Maturing a Minibinder Against a Contactin-5-like Protein, One Mutant at a Time

The target is a contactin-5-like protein from the cloudy catshark, Scyliorhinus torazame; the sequence used may be only one domain of it. Contactins are cell-surface adhesion proteins best known from the nervous system. The binder is a 76-residue minibinder. All structures and outcomes here were computed, not measured: each effect reflects how a structure prediction model judged the interface, and no experiment has confirmed any of them.

Target sequence: MCQISNHALTPILPHRVSVSQDGTLRITNVTHRDTGHYTCRAENIFGTSASSGNVYVKDVTEVELTPADLELTVGESAVLTCRSRHDRTLHAHFLWSFDGQPINFQREGGHFEKMRAQVSSADVMIRNIQLQHSGRYGCRVRTAVDSSSGTAVVLVRGPPGAPGVVIVEEMSSHTATLSWSPSQDHQSPVTRYNLQARSPYTLGWQSVTTG

Starting design: GKRTTTITQEIVILKSKGPDGKVRLKAKPKRKIKIKEEDDGEEEEYEYEEEFEEDYDSDDDEPNTFIGPPPRFRRR

The predicted pose of the binder on its target:
């Protein structure tokens, strides 16, 4: 004898719910209304067996982090928004990461600020973005029953890095041969170099070459 | 003597919508098993918890159907 019990309103299993001879529960066309307490009892002259189960039907958590792709210039600020669709009966927790590492908002408060969270969304402000903030951002949403995550890629562009130290490779009475290491391009190609020189016999810096 | 076996399960069924628009189910059943044995007025009670190693995933042929794990018995 098997029953579903939720305030004694459905003492007999609906046709969508069955129990096989081995006691396996089967529910077709599952809805949230199938949440409840299910009991089966068997009895003979040697004893009794009872099987019961609390079934909870919950929606899967789904997460979207927007914008999924973001390109910024050094010094700009942006907001990443993590939106969750989760079971309305559950509390969602939002967890932020950068390149796979949790963001410590207490230590990183100069650039990362956790904005006001709402029931189904959370925002992170990235202030005064720098080159080291390029990378993969993650938002994980966790409930009592599951978790899910979304990602966003942020690309930061900026001016080239400093060229390497100018080295004198060869010198004669009339010529000097110079070299330097190329600048880092910081996601934007270096288009030219400008070399300037100064001596005690000239007024200030003089352009020597361009390009 | 008589033997009373009580199996209690907690089952969380997670509903999602697949790319084809069909509802699909996953579940992680947990089982508590309580056994009371009564023999000539003496009563012994055992309780333990069992987690199943594999999660349930609904079949593509029956995507919105949950099938629970079969009951298990300890044999002597």
């Amino acid at each position: 004898m098997c029953q579903i019990s939720n305030h004694a309103l459905t003492p007999i299993l609906p046709h969508r719910v069955s129990v096989s001879q081995d006691g396996t529960l089967r529910i077709t066309n599952v809805t949230h209304r199938d949440t409840g307490h299910y009991t089966c009892r068997a009895e003979n002259i040697f004893g009794t067996s009872a099987s019961s189960g609390n079934v909870y039907v919950k929606d899967v958590t789904e997460v979207e982090l927007t914008p999924a792709d973001l390109e910024l210039t050094v010094g700009e600020s942006a907001v990443l928004t993590c939106r969750s669709r989760h079971d309305r009966t559950l509390h969602a927790h939002f967890l932020w990461s950068f390149d796979g590492q949790p963001i410590n908002f207490q230590r990183e408060g100069g650039h990362f600020e956790k904005m006001r969270a709402q029931v189904s969304s959370a925002d992170v402000m990235i202030r005064n973005i720098q080159l080291q903030h390029s990378g993969r951002y993650g938002c994980r949403v966790r409930t009592a029953v599951d978790s899910s995550s979304g990602t966003a890629v942020v690309l930061v562009r900026g001016p080239p890095g400093a060229p390497g130290v100018v080295i004198v490779e060869e010198m004669s009475s009339h010529t000097a041969t110079l070299s330097w290491s190329p600048s880092q391009d910081h996601q934007s190609p270096v288009t030219r170099y400008n070399l300037q020189a100064r001596s005690p016999y000239t007024l200030g810096w003089q352009s020597v070459t361009t390009g | 003597g008589k033997r009373t076996t009580t199996i209690t399960q907690e089952i969380v069924i997670l509903k999602s919508k697949g790319p084809d628009g069909k509802v699909r189910l996953k579940a992680k059943p947990k089982r508590k098993i309580k056994i009371k044995e009564e023999d000539d007025g003496e009563e012994e009670e055992y309780e333990y918890e069992e987690e199943f190693e594999e999660d349930y995933d609904s079949d593509d042929d029956e995507p919105n159907t949950f099938i629970g794990p079969p009951p298990r018995f300890r044999r002597r």

In the starting model, the binder's first strand ran alongside the target from Thr48 to Val60. Arg3, Thr5, Ile7, Gln9, Ile11, Ile13 and Lys15 of the binder all formed backbone hydrogen bonds there, while Ile7, Ile11 and Ile13 also packed on Ser51, Val55 and Val57. A second patch came from the binder's later residues. Glu62 formed a salt bridge with the target's Arg26, Asn64 bonded to Asn29 and Val30, and Phe66 and Gly68 paired through their backbones with Ile27 and Leu25. This design was the first current lead, and each mutant below was built from the lead of its moment.

1. The first mutant changed glycine 68 to leucine, in the binder's fourth strand. It is predicted to bind more tightly than the starting design, and it became the current lead. Gly68 had only its backbone pairing with the target's Leu25. Leu68 kept that pairing and added a side chain that packed on Leu25. The likely reason is simple: a hydrophobic side chain now met a hydrophobic neighbor where there had been none.

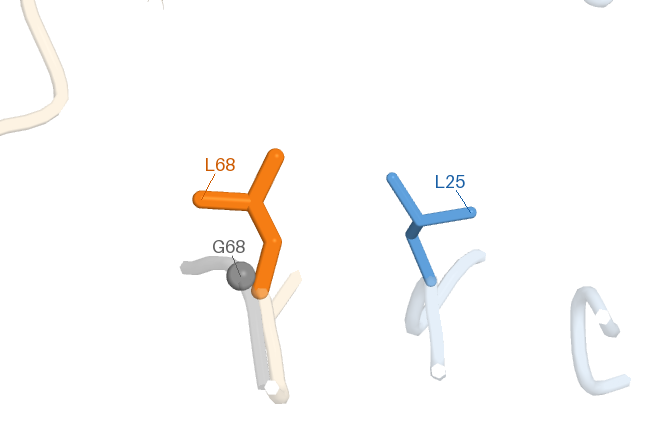
Glycine 68 to leucine beside the target's Leu25, with the old side chain in gray, the new one in orange and the target in blue. Each close-up shows one of several predicted models, with close polar atoms joined by dashes; the text follows the consensus of the predictions, so the two can differ.

2. The next mutant changed lysine 28 to serine, in the second strand. It came out behind in the prediction, so the lead stayed as it was. Lys28 had made only slight contact with the target's Val145 and Asp146, and Ser28 made no lasting contact at all. Serine is short and uncharged, so it probably could not reach what the long, positive lysine had touched near acidic Asp146.

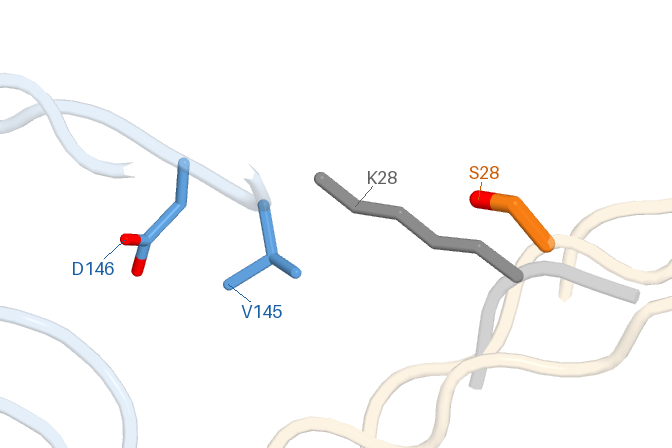
Lysine 28 to serine near the target's Val145 and Asp146.

3. This mutant carried three changes in the first strand: arginine 3 to leucine, isoleucine 7 to tyrosine and isoleucine 11 to alanine. It is predicted to bind far more weakly, and the lead was kept. In the lead, Arg3 paired with Phe46 and Thr48, Ile7 paired with Ala50 and Ser52 while packing on Ser51, and Ile11 paired with Asn54 and Tyr56 while packing on Val55. The model could not place the new residues reliably, so there are no new contacts to compare and no way to divide the loss among the three.

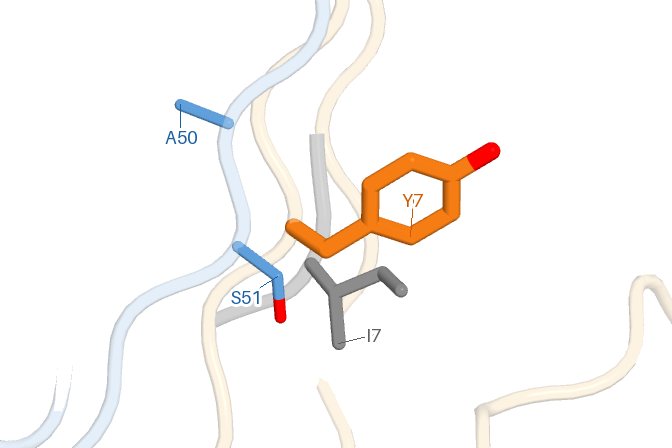
Isoleucine 7 to tyrosine by the target's Ala50 and Ser51.

4. Proline 69 to lysine, in the loop after the fourth strand, was tested alone. The mutant is predicted to bind about as tightly as the current lead, which was retained. Either residue only grazed the target's Thr24. Small shifts elsewhere went both ways: Lys15 and Asn64 gained contacts, while Leu68 lost its packing on Leu25. A side chain with so little contact probably had little to change.

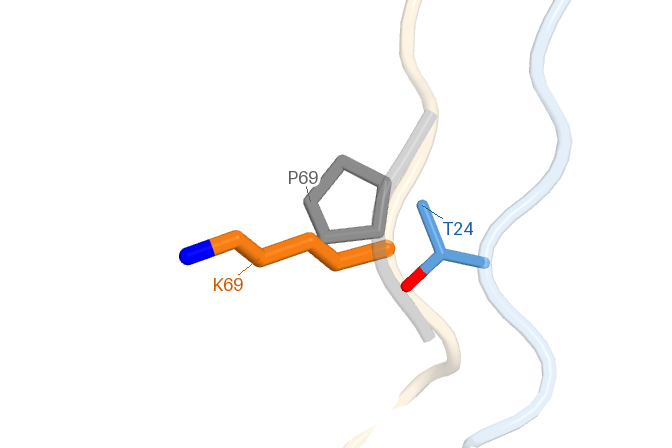
Proline 69 to lysine near the target's Thr24.

5. Three changes came together here: lysine 15 to glutamine at the end of the first strand, proline 29 to isoleucine in the second and aspartate 57 to glutamate in the third. The mutant came out far ahead in the prediction and became the current lead, carrying all three forward. Gln15 kept the backbone pairing with the target's Lys58 and Val60 but lost the lysine side chain's hydrogen bond to the backbone of Val30. Residues 29 and 57 touched nothing on the target before or after. Removing a positive charge beside the target's own Lys58 may have helped, but the contacts do not account for so large a gain, and no one change can be credited with it.

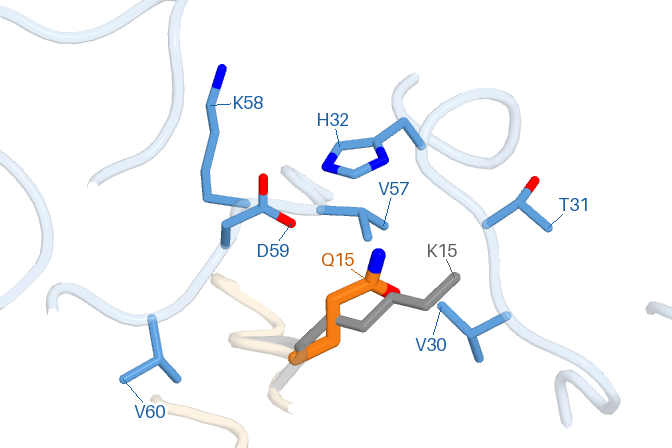
Lysine 15 to glutamine, with the target's Val30, Thr31, His32, Val57, Lys58, Asp59 and Val60.

6. The changes were lysine 2 to tryptophan, isoleucine 13 to aspartate and lysine 28 to isoleucine. Together they are predicted to weaken binding greatly, and the lead was unchanged. Lys2 had lightly touched the target's Phe46, Ile13 had packed on Val55 and Val57, and Lys28 had bonded through its side chain to the backbone of Val145. None of the replacements could be placed with confidence. A charged aspartate facing two valines is a plausible culprit, though the trial does not isolate it.

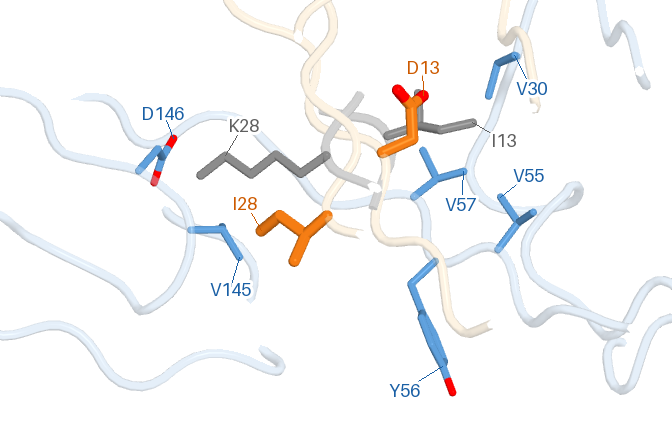
Isoleucine 13 to aspartate and lysine 28 to isoleucine, with the target's Val30, Val55, Tyr56, Val57, Val145 and Asp146.

7. Here isoleucine 11 became asparagine, glutamine 15 returned to lysine and leucine 25, in the second strand, became isoleucine. The mutant came out far behind in the prediction, leaving the lead in place. Asn11 kept its backbone pairing and its packing on the target's Val55, and added a side-chain bond to the backbone of Asn54. Lys15 regained its bond to Val30, whereas Ile25 touched Val30 only lightly where Leu25 had packed. Extra polar contacts evidently did not rescue the design; placing polar asparagine against Val55 may have cost more than it gave.

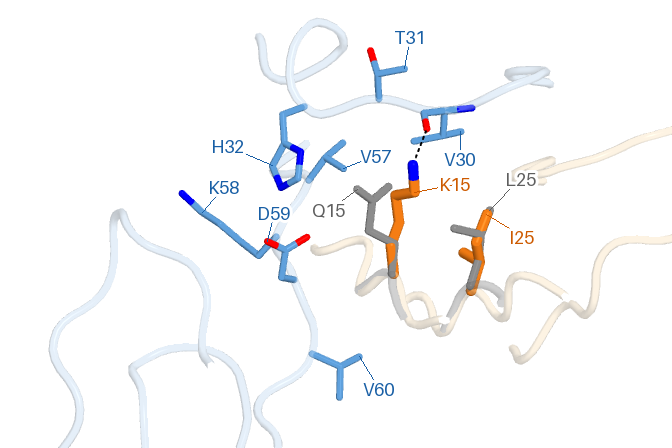
Glutamine 15 to lysine and leucine 25 to isoleucine, with the target's Val30, Thr31, His32, Val57, Lys58, Asp59 and Val60.

8. Threonine 5 to methionine, in the first strand, was a single change. Predicted binding was about the same, and the lead stood. Both residues paired through the backbone with the target's Thr48 and Ala50, and both packed on Ser49. With the contacts preserved, the bulkier side chain seems to have been neither help nor hindrance.

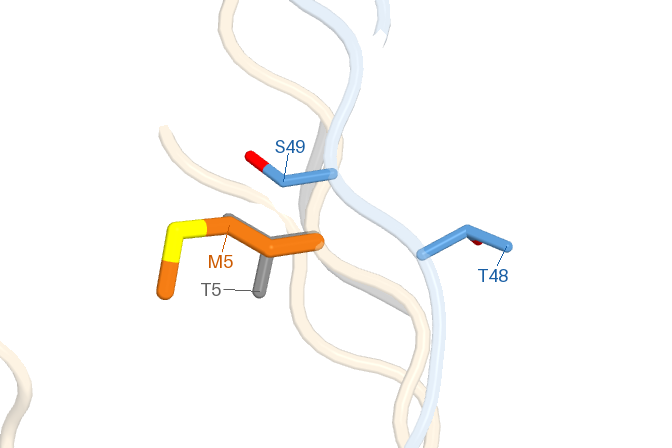
Threonine 5 to methionine by the target's Thr48 and Ser49.

9. This mutant combined phenylalanine 66 to isoleucine, leucine 68 to phenylalanine and proline 70 to alanine. It is predicted to bind far more weakly than the lead, which was kept. Ile66 still paired with the target's Ile27 but packed on Val30 instead of on Ile27. Phe68 did pack on Leu25, while Ala70 only brushed Asp22 and Thr24, where Pro70 had packed on both and on Gly23. Smaller side chains at 66 and 70 may have covered less of the target, but the three effects cannot be separated.

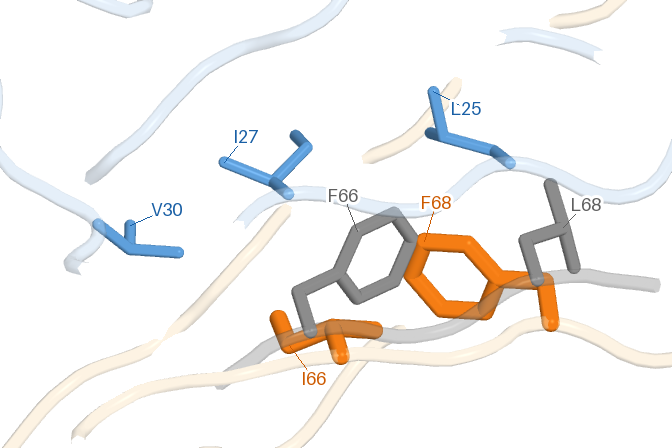
Phenylalanine 66 to isoleucine and leucine 68 to phenylalanine, with the target's Leu25, Ile27 and Val30.

10. Glutamate 10 to tyrosine, valine 12 to glutamine and phenylalanine 66 to methionine were made together. The result came out far behind in the prediction, and the lead did not change. Glu10 had bonded to and packed on the target's Asn54; Tyr10 packed on Tyr56 instead. Gln12 still packed on Val145, and Met66 still paired with and packed on Ile27. The lost polar contact with Asn54 is the clearest difference, though it may not be the whole explanation.

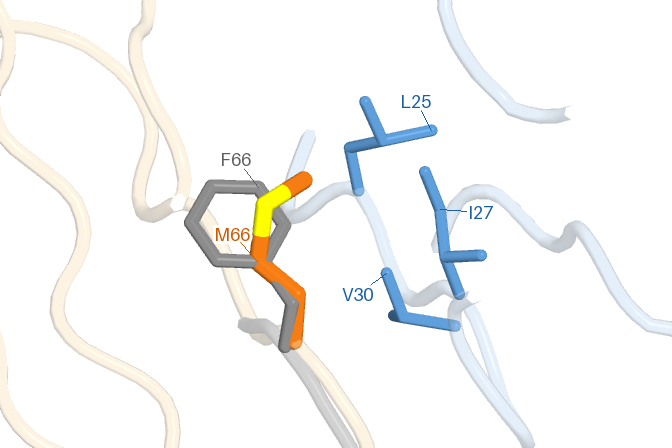
Phenylalanine 66 to methionine, with the target's Leu25, Ile27 and Val30.

11. The changes were threonine 5 to lysine, threonine 6 to tryptophan and threonine 65 to valine. The mutant is predicted to bind about as tightly as the current lead, so nothing was carried forward. Lys5 kept the pairing with Thr48 and Ala50 and the packing on Ser49. Trp6, like Thr6, only skimmed Ala50, and Val65 still packed on the target's Arg26 and Thr28. Valine is close to threonine in size, which may be why that contact survived.

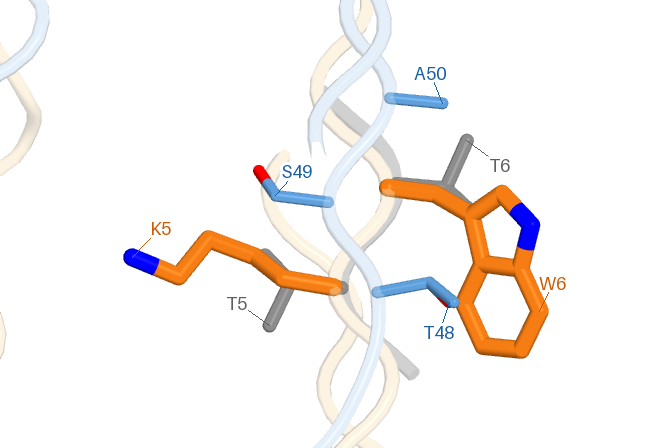
Threonine 5 to lysine and threonine 6 to tryptophan by the target's Thr48, Ser49 and Ala50.

12. Phenylalanine 66 to aspartate was tested by itself. The mutant is predicted to bind far more weakly, and the lead remained. Phe66 had paired with and packed on the target's Ile27. Asp66 did neither; it packed on Thr24 and Arg26 and formed a salt bridge with Arg26, while binder Glu62 lost its own salt bridge to that arginine. Asn64 also lost its contacts with Asn29. A small charged residue probably cannot replace a large hydrophobic one against Ile27.

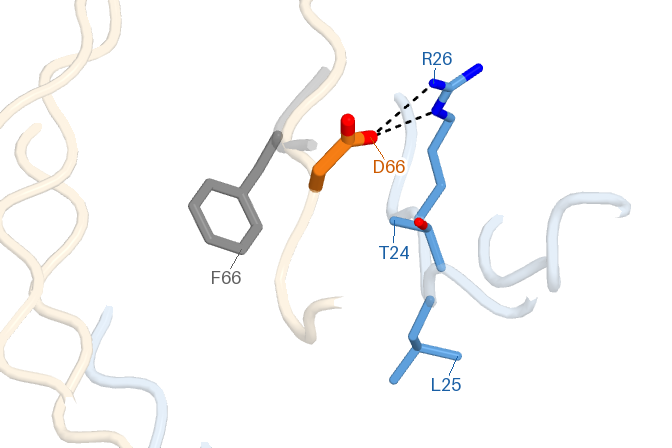
Phenylalanine 66 to aspartate near the target's Thr24, Leu25 and Arg26, with the old binder laid onto the new pose.

13. Isoleucine 7 to arginine, serine 16 to leucine and asparagine 64 to glutamate formed the next set. It came out far behind in the prediction, and the lead was retained. Arg7 kept Ile7's contacts and added a hydrogen bond to the target's Ser49, and Leu16 packed on the target's Val60 and Glu62. Glu64, however, kept only the backbone pairing with Asn29, losing Asn64's bonds to Val30. The salt bridge from binder Glu62 to Arg26 vanished as well. Glutamate's charge may suit position 64 poorly, but the other changes could share the blame.

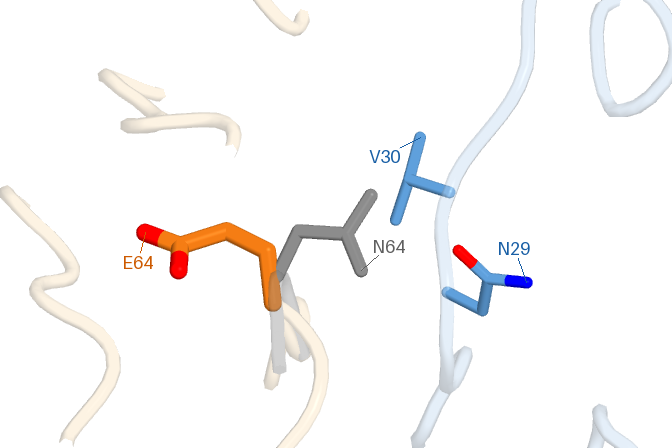
Asparagine 64 to glutamate by the target's Asn29 and Val30.

14. Isoleucine 67 to glutamine, in the fourth strand, was a lone change. Predicted binding was about the same, and the lead was kept. Both side chains packed on the target's Arg26. Glutamine is polar but still long enough to lie against arginine, which may explain the even result.

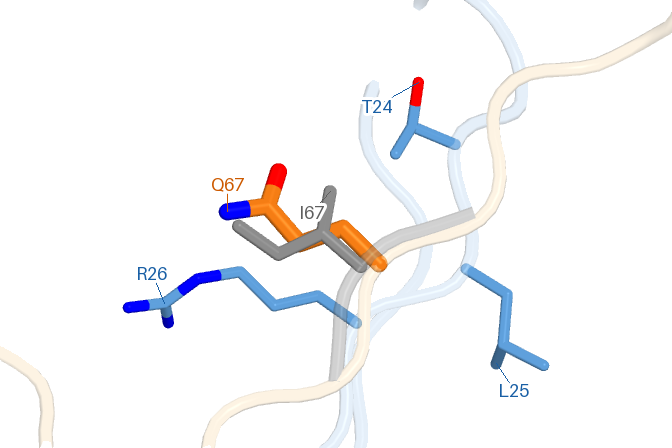
Isoleucine 67 to glutamine, with the target's Thr24, Leu25 and Arg26.

15. This mutant joined threonine 6 to leucine, leucine 14 to histidine and leucine 68 to phenylalanine. It is predicted to bind more weakly than the current lead, which stayed in place. Leu6 packed on the target's Ala50, and His14 kept Leu14's contacts with Lys58, Val145 and Asp146 while adding Val60. Phe68 packed on Leu25, Ile27, Tyr38 and Val55, yet Phe66 lost its packing on Ile27, and Pro70 lost Asp22 and Gly23. The bulk of Phe68 may have crowded its neighbors, though the trial does not isolate it.

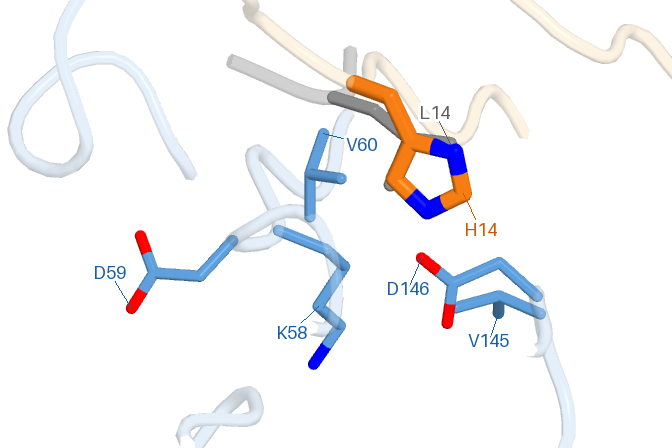
Leucine 14 to histidine, with the target's Lys58, Asp59, Val60, Val145 and Asp146.

The best design overall was therefore the lead from the fifth trial, carrying leucine 68, glutamine 15, isoleucine 29 and glutamate 57. It is predicted to bind far more tightly than the starting design.

Final design: GKRTTTITQEIVILQSKGPDGKVRLKAKIKRKIKIKEEDDGEEEEYEYEEEFEEDYESDDDEPNTFILPPPRFRRR

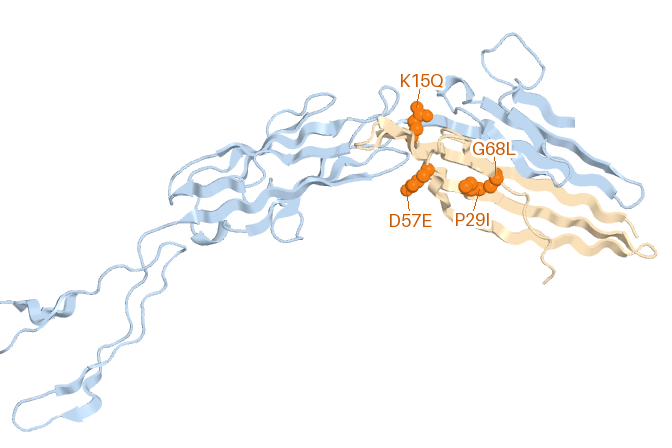
The whole final complex, with the target in pale blue, the binder in pale orange and the side chains that differ from the start as orange spheres.

What this target wants from a binder, as far as these predictions go, is a first strand paired along Phe46 to Val60 and a second patch around Asp22 to Val30. Backbone pairing alone did not suffice, since several much weaker mutants kept it. The predictions favor a large hydrophobic side chain at 66, against Ile27: aspartate alone was costly, and isoleucine and methionine appeared only in losing combinations. They favor leucine over glycine at 68, with phenylalanine doubtful, and lysine over serine at 28, near Val145 and Asp146.

Other lessons are less certain because changes came together. Keeping isoleucine at 7, 11 and 13 looks prudent, as does keeping asparagine at 64 and glutamate at 10, opposite Asn54. Glutamine at 15 belonged to the strongest combination. Positions 5, 67 and 69 appear tolerant, leaving room for other design needs. What the predictions advise against is charge in place of the hydrophobic contact at Ile27, and trusting a new hydrogen bond or a larger contact to make up for neighbors it disturbs.